The binder covers a mostly helical patch on a two-component system response regulator from Burkholderiales, where threonines, alanines and larger hydrophobic side chains lie among arginines and acidic residues.

Target sequence: MRTLFVEDNAELREQIGELLAEEGLAVVDCDCAEDALRLYTTQRFDLVITDVSLPQMSGIDLARAILRAQPGAWVVFLSGYALGENLSSFGPHVRALLKPFELEQLQALVEAVRASCSLRA

Starting binder, a nanobody: EVQLVESGGGLVQAGGSLRLSCVASGIISDDNILAWYRQPPGNERDWVATIVDEIKIYADSVKGRFTVSRDNAKNTLYLQMNSLEPEDTATYYCWDLNRRIWGQGTLVTVSS

Folding the sequences together gives this model.
Amino acid sequence: MRTLFVEDNAELREQIGELLAEEGLAVVDCDCAEDALRLYTTQRFDLVITDVSLPQMSGIDLARAILRAQPGAWVVFLSGYALGENLSSFGPHVRALLKPFELEQLQALVEAVRASCSLRA
Amino acid sequence: EVQLVESGGGLVQAGGSLRLSCVASGIISDDNILAWYRQPPGNERDWVATIVDEIKIYADSVKGRFTVSRDNAKNTLYLQMNSLEPEDTATYYCWDLNRRIWGQGTLVTVSS
């Protein structure tokens, strides 16, 4: 599964990126939402994982732009706080992981996306 | 079948301005992810700008000089290009991600 991963902290981006790759995801990472939107414009992604707190354009702003164009897209927010907004209002495949998260939480989420992609294939 | 048609290209002196248009034969809206790309002679197609809803993002090489916009009533995407440089010489294409279609391109030549 081709995955767009957005995290502005370089150490976290490397660490979480390695975890995602170990789960079998083909990861394309970047450090800001603007670059993520550019990449999303030119490439096909099965999953978008974005930190909420990003410089300038937030991960929520990124998700809204993507989901307005592709309401069925898989989007996962990484957040240090519980999000106050109902995730289902963004779309049917929107999820959140509270940092810090357990590996099992990530694995369960990846399996849900993988199952969804297999059914569409 | 929806098509995208670019226009407004031509020859302009460095420092000049041009406005490119991309007319869609179908409806475009705030929900479309629309973009401009350019292909310099003998080179690959490079990203220039993207617009979706009120969000506009630009390549570093064009920030402050180019502005992307759209007029949904006319099904038209625009690229306003100011302070043109010879390095801006390229064929400019519009792209609709939702439909995954390209326009045919319009040539911009910037002379020194």
């Amino acid at each position: 599964m081709r995955t767009l991963f957005v995290e502005d902290n370089a150490e976290l981006r490397e660490q979480i990126g390695e975890l995602l790759a170990e789960e079998g995801l083909a990861v394309v990472d970047c450090d800001c939402a603007e670059d993520a939107l550019r990449l999303y414009t030119t490439q096909r992604f099965d999953l978008v994982i974005t930190d909420v707190s990003l410089p300038q354009m937030s991960g929520i702003d990124l998700a809204r732009a993507i989901l307005r164009a592709q309401p069925g897209a898989w989007v996962v927010f990484l957040s240090g706080y519980a999000l106050g907004e109902n995730l289902s209002s963004f779309g049917p495949h929107v999820r959140a992981l509270l940092k810090p998260f357990e590996l099992e939480q990530l694995q369960a989420l990846v399996e849900a996306v993988r199952a969804s992609c297999s059914l569409r294939a | 079948e929806v098509q995208l048609v670019e226009s407004g290209g031509g020859l302009v002196q460095a420092g000049g301005s041009l406005r490119l248009s991309c007319v869609a034969s179908g409806i475009i809206s705030d929900d479309n992810i629309l973009a401009w790309y350019r292909q310099p002679p003998g080179n690959e197609r490079d990203w220039v700008a993207t617009i979706v809803d009120e969000i506009k993002i630009y390549a570093d090489s064009v920030k402050g000089r180019f502005t992307v916009s759209r007029d949904n009533a006319k099904n038209t995407l625009y690229l306003q290009m100011n302070s043109l440089e010879p390095e801006d010489t390229a064929t400019y294409y519009c792209w609709d991600l939702n439909r995954r279609i390209w326009g045919q391109g319009t040539l911009v030549t910037v002379s020194s």

Every structure and binding outcome here comes from computed models of the complex, and none is measured. Numbering is sequential along each chain, without an antibody scheme. All mutations are in the binder, whose three variable loops are CDR1, CDR2 and CDR3. Each design is built from and compared with the best so far, the current lead.

With serine in place of Asp31, predicted binding stays about where it was. This CDR1 aspartate rests against target Arg68 and forms a salt bridge with it. Serine keeps the contact without the charge, suggesting that this bridge is dispensable. The starting binder remains the current lead.

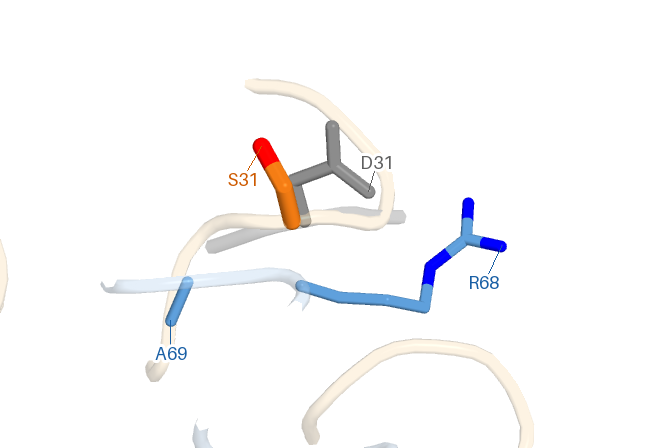
Serine (orange) in place of Asp31 (gray), with target Arg68 and Ala69 (blue). Dashes in these pictures mark polar contacts in a single prediction; the text counts only contacts that most of the models share.

Modelled binding with valine in place of Ile57 worsens. In CDR2, isoleucine lies against target Glu34, Leu37 and Arg38. Valine is one carbon smaller and may cover them less well, but it yields no reliable complex to inspect.

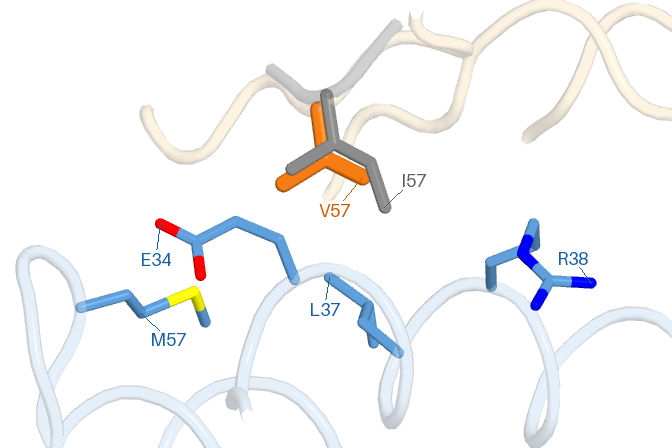
Valine in place of Ile57, with target Glu34, Leu37 and Arg38.

Putting glutamate in place of Asp31 is expected to impair binding. The charge that pairs with target Arg68 survives, yet the binder cannot be placed confidently. Since serine is tolerated, length may matter more than charge here.

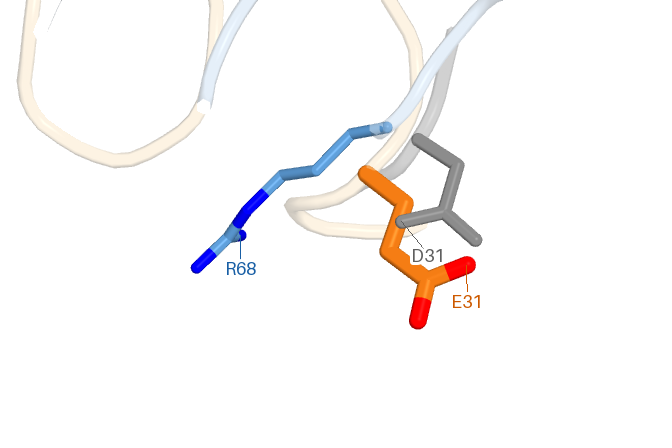
Glutamate in place of Asp31, with target Arg68.

The design with glutamate in place of Asn98 is predicted to be looser than the current lead. This CDR3 asparagine only grazes target Ala69, and the mutant's position is uncertain, so contacts do not explain the loss.

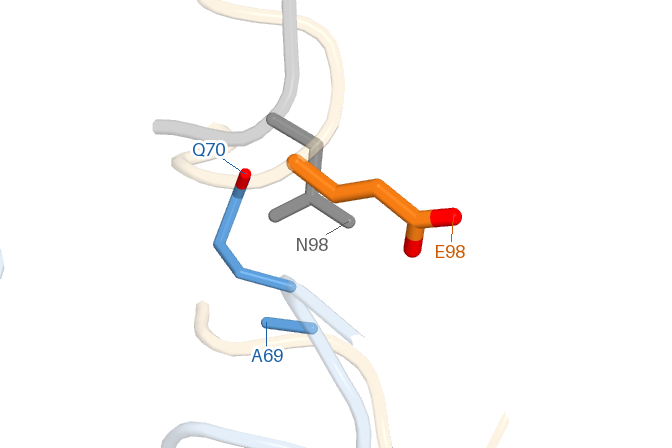
Glutamate in place of Asn98, with target Ala69 and Gln70.

Given serine in place of Leu97, the binder is expected to grip far more tightly. Leucine in CDR3 leans on target Tyr40 and Thr41. Serine gives up the tyrosine but stays against Thr41 and hydrogen-bonds to its backbone. Binder Trp95 now also meets target Thr42, and binder Arg100 hydrogen-bonds to that residue's backbone. A small polar side chain plausibly lets the loop settle closer. This design becomes the current lead.

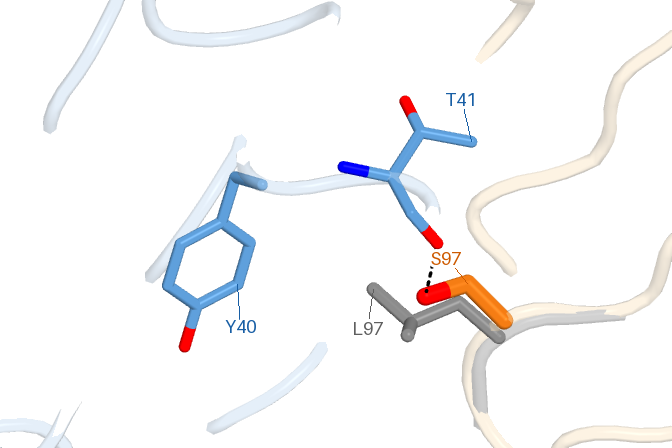
Serine in place of Leu97, with target Tyr40 and Thr41.

With tryptophan in place of Ile57, predicted binding drops sharply. Isoleucine's fit against target Glu34, Leu37 and Arg38 gives way to an unsettled model. The rigid indole may be too bulky for this spot.

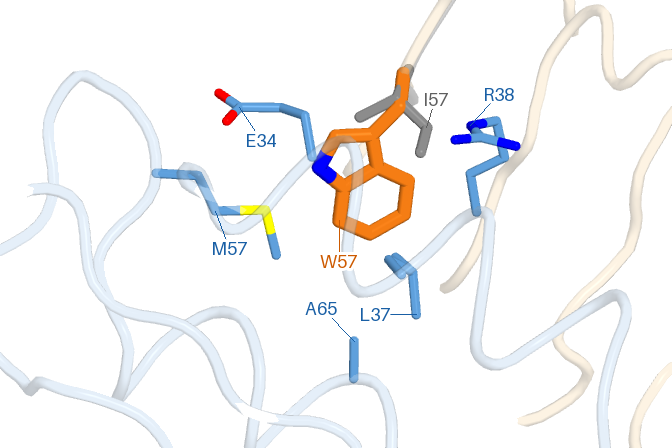
Tryptophan in place of Ile57, with target Glu34, Leu37 and Arg38.

Modelled binding with alanine in place of Asp30 and arginine in place of Ile33 worsens greatly. In CDR1, Asp30 only brushes target Arg68, while Ile33 sits against target Tyr40, Thr41 and Ala69. No dependable complex emerges. Burying a charge could be costly, as could removing an acid near an arginine, but the effects cannot be separated.

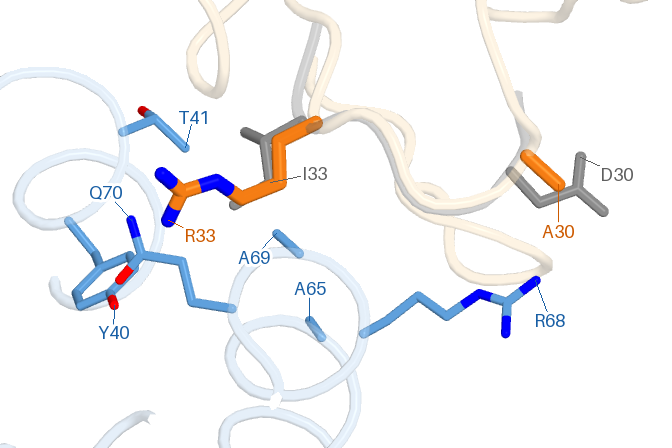
Alanine in place of Asp30 and arginine in place of Ile33, with target Tyr40, Thr41, Arg68 and Ala69.

Putting leucine in place of Ile57 brings a large predicted impairment. The model no longer locates this side chain reliably on target Glu34, Leu37 and Arg38. Leucine matches isoleucine in size but branches differently, so the site appears to select for shape as well as hydrophobicity.

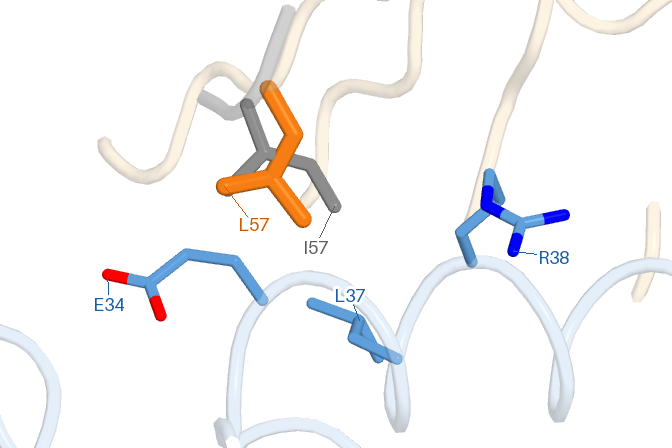
Leucine in place of Ile57, with target Glu34, Leu37 and Arg38.

The design with isoleucine in place of Asn98 is predicted to be far looser. Asparagine lightly touches target Ala69 and Gln70, and the mutant finds no convincing arrangement. Such faint contacts explain little, though asparagine may support the loop's shape.

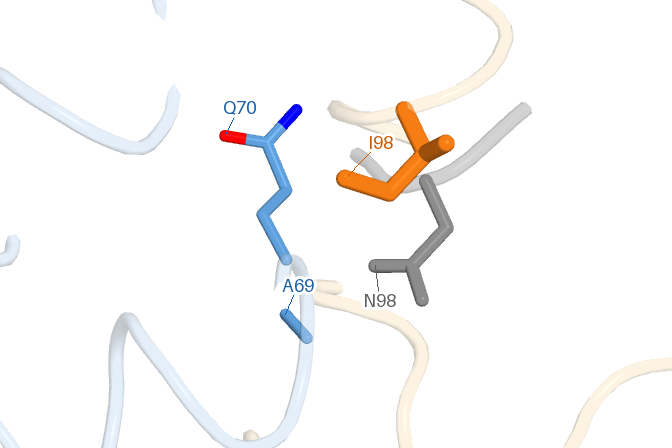
Isoleucine in place of Asn98, with target Ala69 and Gln70.

Given aspartate in place of Ser29 and serine in place of Asp31, the binder is expected to grip more tightly. Position 29 makes no lasting target contact before or after. Position 31 loses its salt bridge and now just skims target Arg68 and Ala69, while binder Asp30 takes up a bridge to Arg68 and binder Ile55 gains contact with target Ala65. CDR1 may be shifting, but neither mutation earns sole credit. Both enter the current lead.

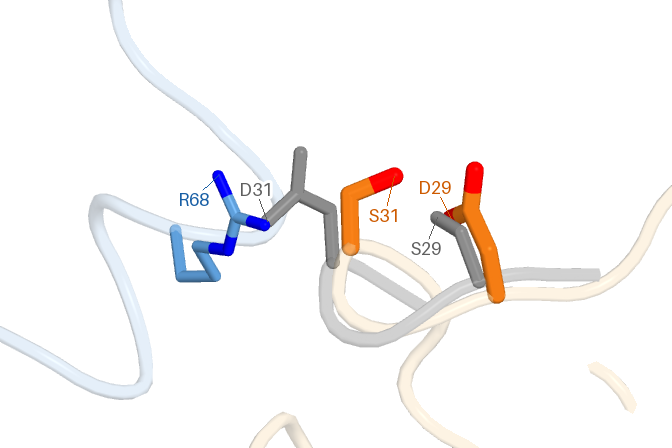
Aspartate in place of Ser29 and serine in place of Asp31, with target Arg68.

With isoleucine in place of Thr50 and lysine in place of Arg100, predicted binding falls steeply. Position 50 in CDR2 trades a hydrogen bond to target Thr41 for packing against target Leu37, Arg38 and Thr41. In CDR3, lysine loses arginine's bond to the target Thr42 backbone and its contact with the like-charged target Arg44. Binder Tyr37 leaves target Thr42 to hydrogen-bond with Thr41, and binder Ile57 loses target Arg38. Either mutation could be responsible.

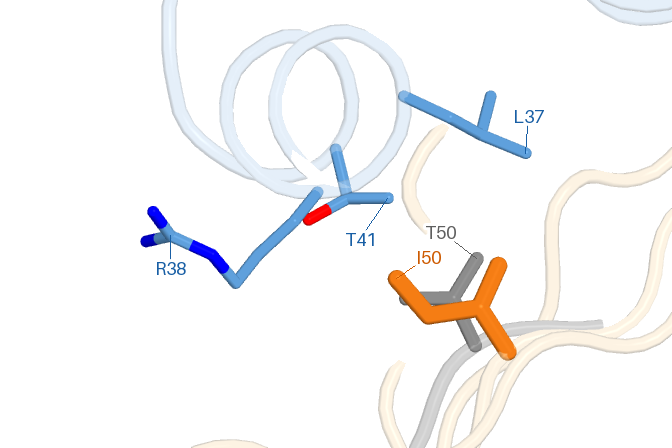
Isoleucine in place of Thr50, with target Leu37, Arg38 and Thr41.

Modelled binding with valine in place of Ile33 becomes much worse. Isoleucine spans target Tyr40, Thr41 and Ala69, whereas valine reaches only Thr41. This position seems to need enough length to touch both target helices.

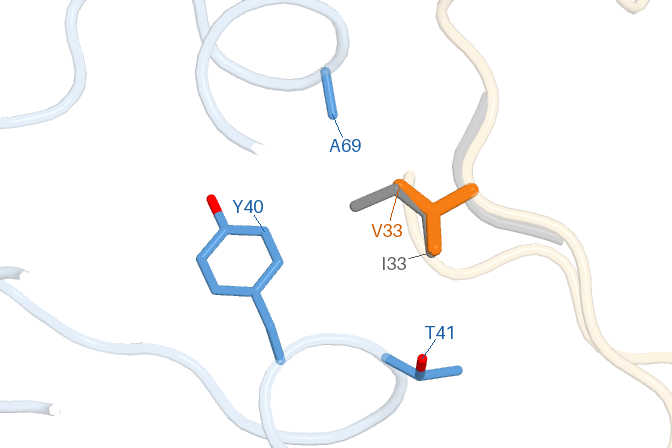
Valine in place of Ile33, with target Tyr40, Thr41 and Ala69.

Putting tyrosine in place of Asp53 is expected to impair binding severely. The CDR2 aspartate forms a salt bridge with target Arg68, which a neutral ring cannot reproduce. Without a trustworthy mutant structure, lost charge and added bulk both remain possible causes.

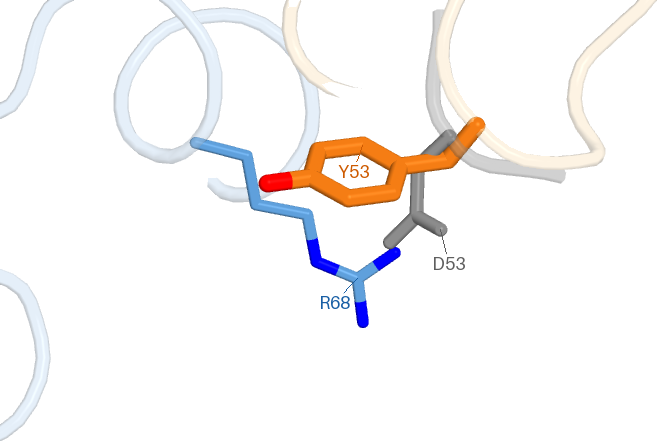
Tyrosine in place of Asp53, with target Arg68.

The design with asparagine in place of Ser97 is predicted to be much looser. Asparagine keeps serine's packing and backbone hydrogen bond at target Thr41 and adds a bond to the target Tyr40 backbone. The contacts do not explain the loss, and an extra hydrogen bond evidently guarantees nothing.

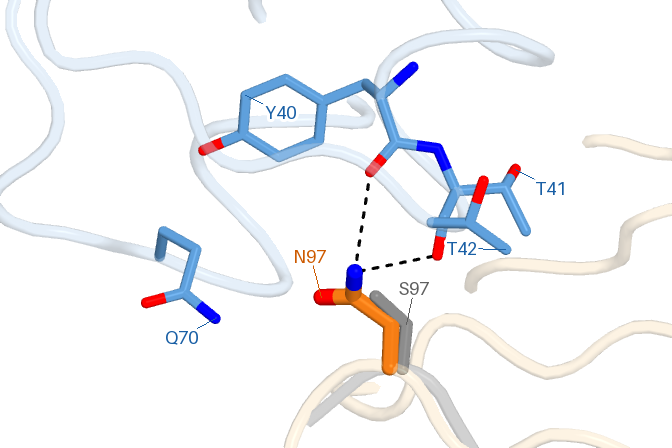
Asparagine in place of Ser97, with target Tyr40 and Thr41.

Given lysine in place of Ser97, the binder is expected to grip far more loosely. Lysine lies along target Tyr40 and Thr41, bonding to the backbone at Tyr40 and Gln43 instead of Thr41. Binder Asp53 loses its bridge to target Arg68, and binder Arg100 its bond to target Thr42. The long side chain may push the binder out of position.

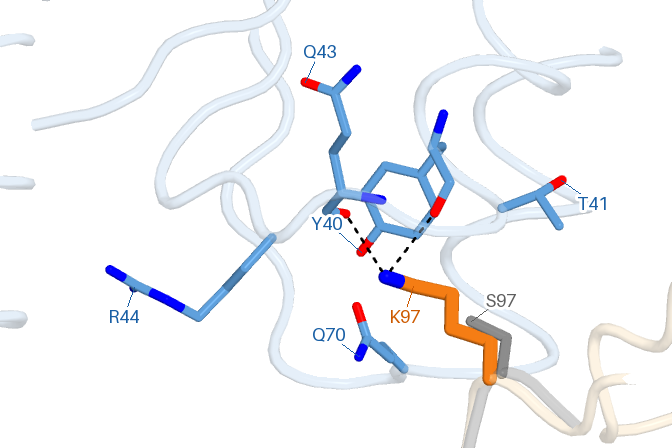
Lysine in place of Ser97, with target Tyr40, Thr41 and Gln43.

With methionine in place of Ile33, predicted binding goes up. Methionine keeps the contacts with target Tyr40, Thr41 and Ala69 and extends to target Leu37. Its flexible hydrophobic reach apparently outweighs the loss of binder Asp30's salt bridge with target Arg68. This design becomes the current lead.

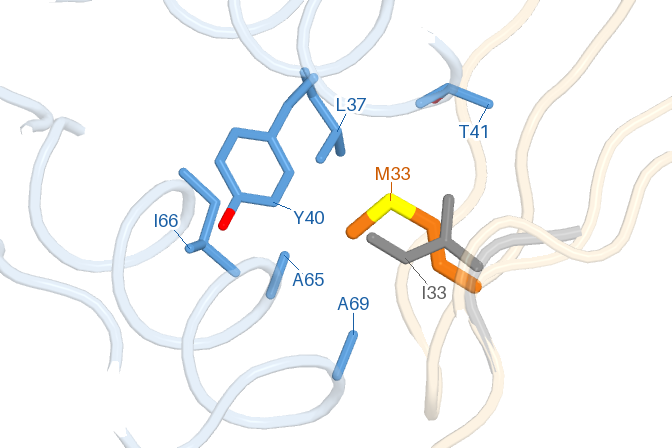
Methionine in place of Ile33, with target Leu37, Tyr40, Thr41 and Ala69.

Modelled binding with glycine in place of Ser31 and leucine in place of Asn98 worsens greatly. In the current lead, Ser31 rests on target Arg68, while glycine merely brushes Arg68 and Ala69. Position 98 stays in faint contact with target Ala69 and Gln70. Lost packing or altered loop shape could contribute, but neither mutation is tested alone.

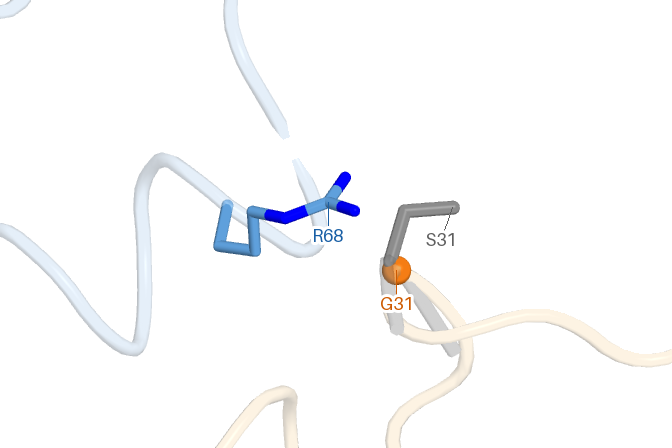
Glycine in place of Ser31, with target Arg68.

Putting lysine in place of Ser97, now alongside Met33, again impairs predicted binding. Lysine leaves target Thr41, lies against Tyr40 and bonds to the target backbone at Tyr40 and Gln43. Binder Arg100 once more loses its bond to target Thr42, suggesting that lysine disturbs the seating of CDR3.

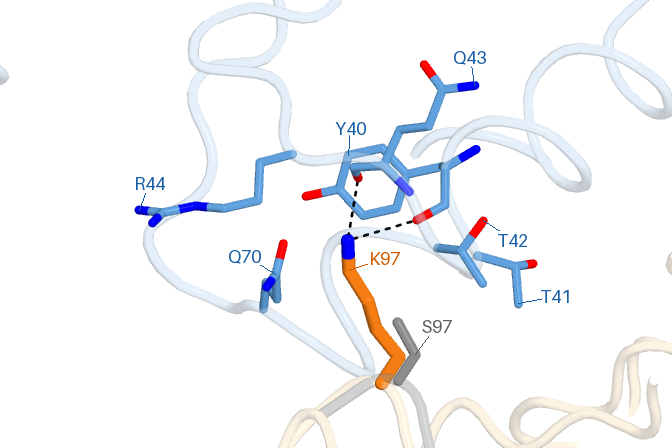
Lysine in place of Ser97, with target Tyr40, Thr41, Thr42 and Gln43.

The best design overall has aspartate in place of Ser29, serine in place of Asp31, methionine in place of Ile33 and serine in place of Leu97. It is predicted to bind far better than the start, with a confidently modelled interface.

Final sequence: EVQLVESGGGLVQAGGSLRLSCVASGIIDDSNMLAWYRQPPGNERDWVATIVDEIKIYADSVKGRFTVSRDNAKNTLYLQMNSLEPEDTATYYCWDSNRRIWGQGTLVTVSS

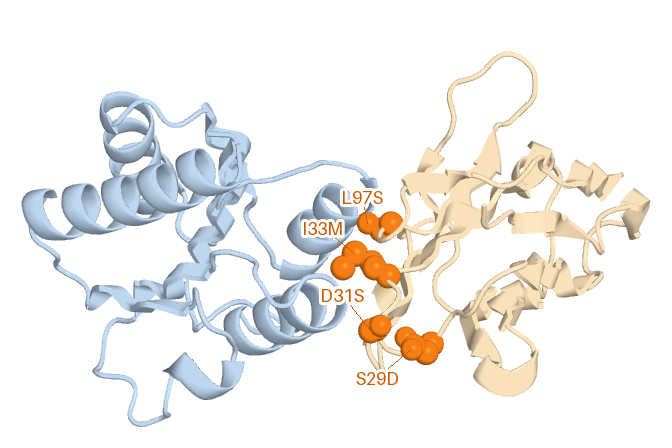
The whole final complex, with the target pale blue, the binder pale orange and side chains that differ from the start as orange spheres.

Against this target, the predictions favor hydrogen bonds to its Thr41 and Thr42. Binder Ser97 and Trp95 bond to the Thr41 backbone, binder Thr50 also bonds to Thr41, and binder Arg100 reaches the Thr42 backbone. Position 97 does best with small, polar serine.

They also favor closely fitted hydrophobic side chains: a long, flexible methionine at binder position 33 to span target Leu37, Tyr40, Thr41 and Ala69, and isoleucine at 57 against target Glu34, Leu37 and Arg38. The binder's Val52, Ile55 and framework Tyr37 and Trp47 add packing, though alternatives are untested. Target Arg68 is best met by an acidic binder Asp53 and a small Ser31, the latter adopted together with Asp29.

In the binder, the models argue against larger residues at 97, valine at 33, glutamate at 31, tyrosine at 53, and even conservative replacements of Ile57. They also favor keeping Asn98, however little of the target it touches.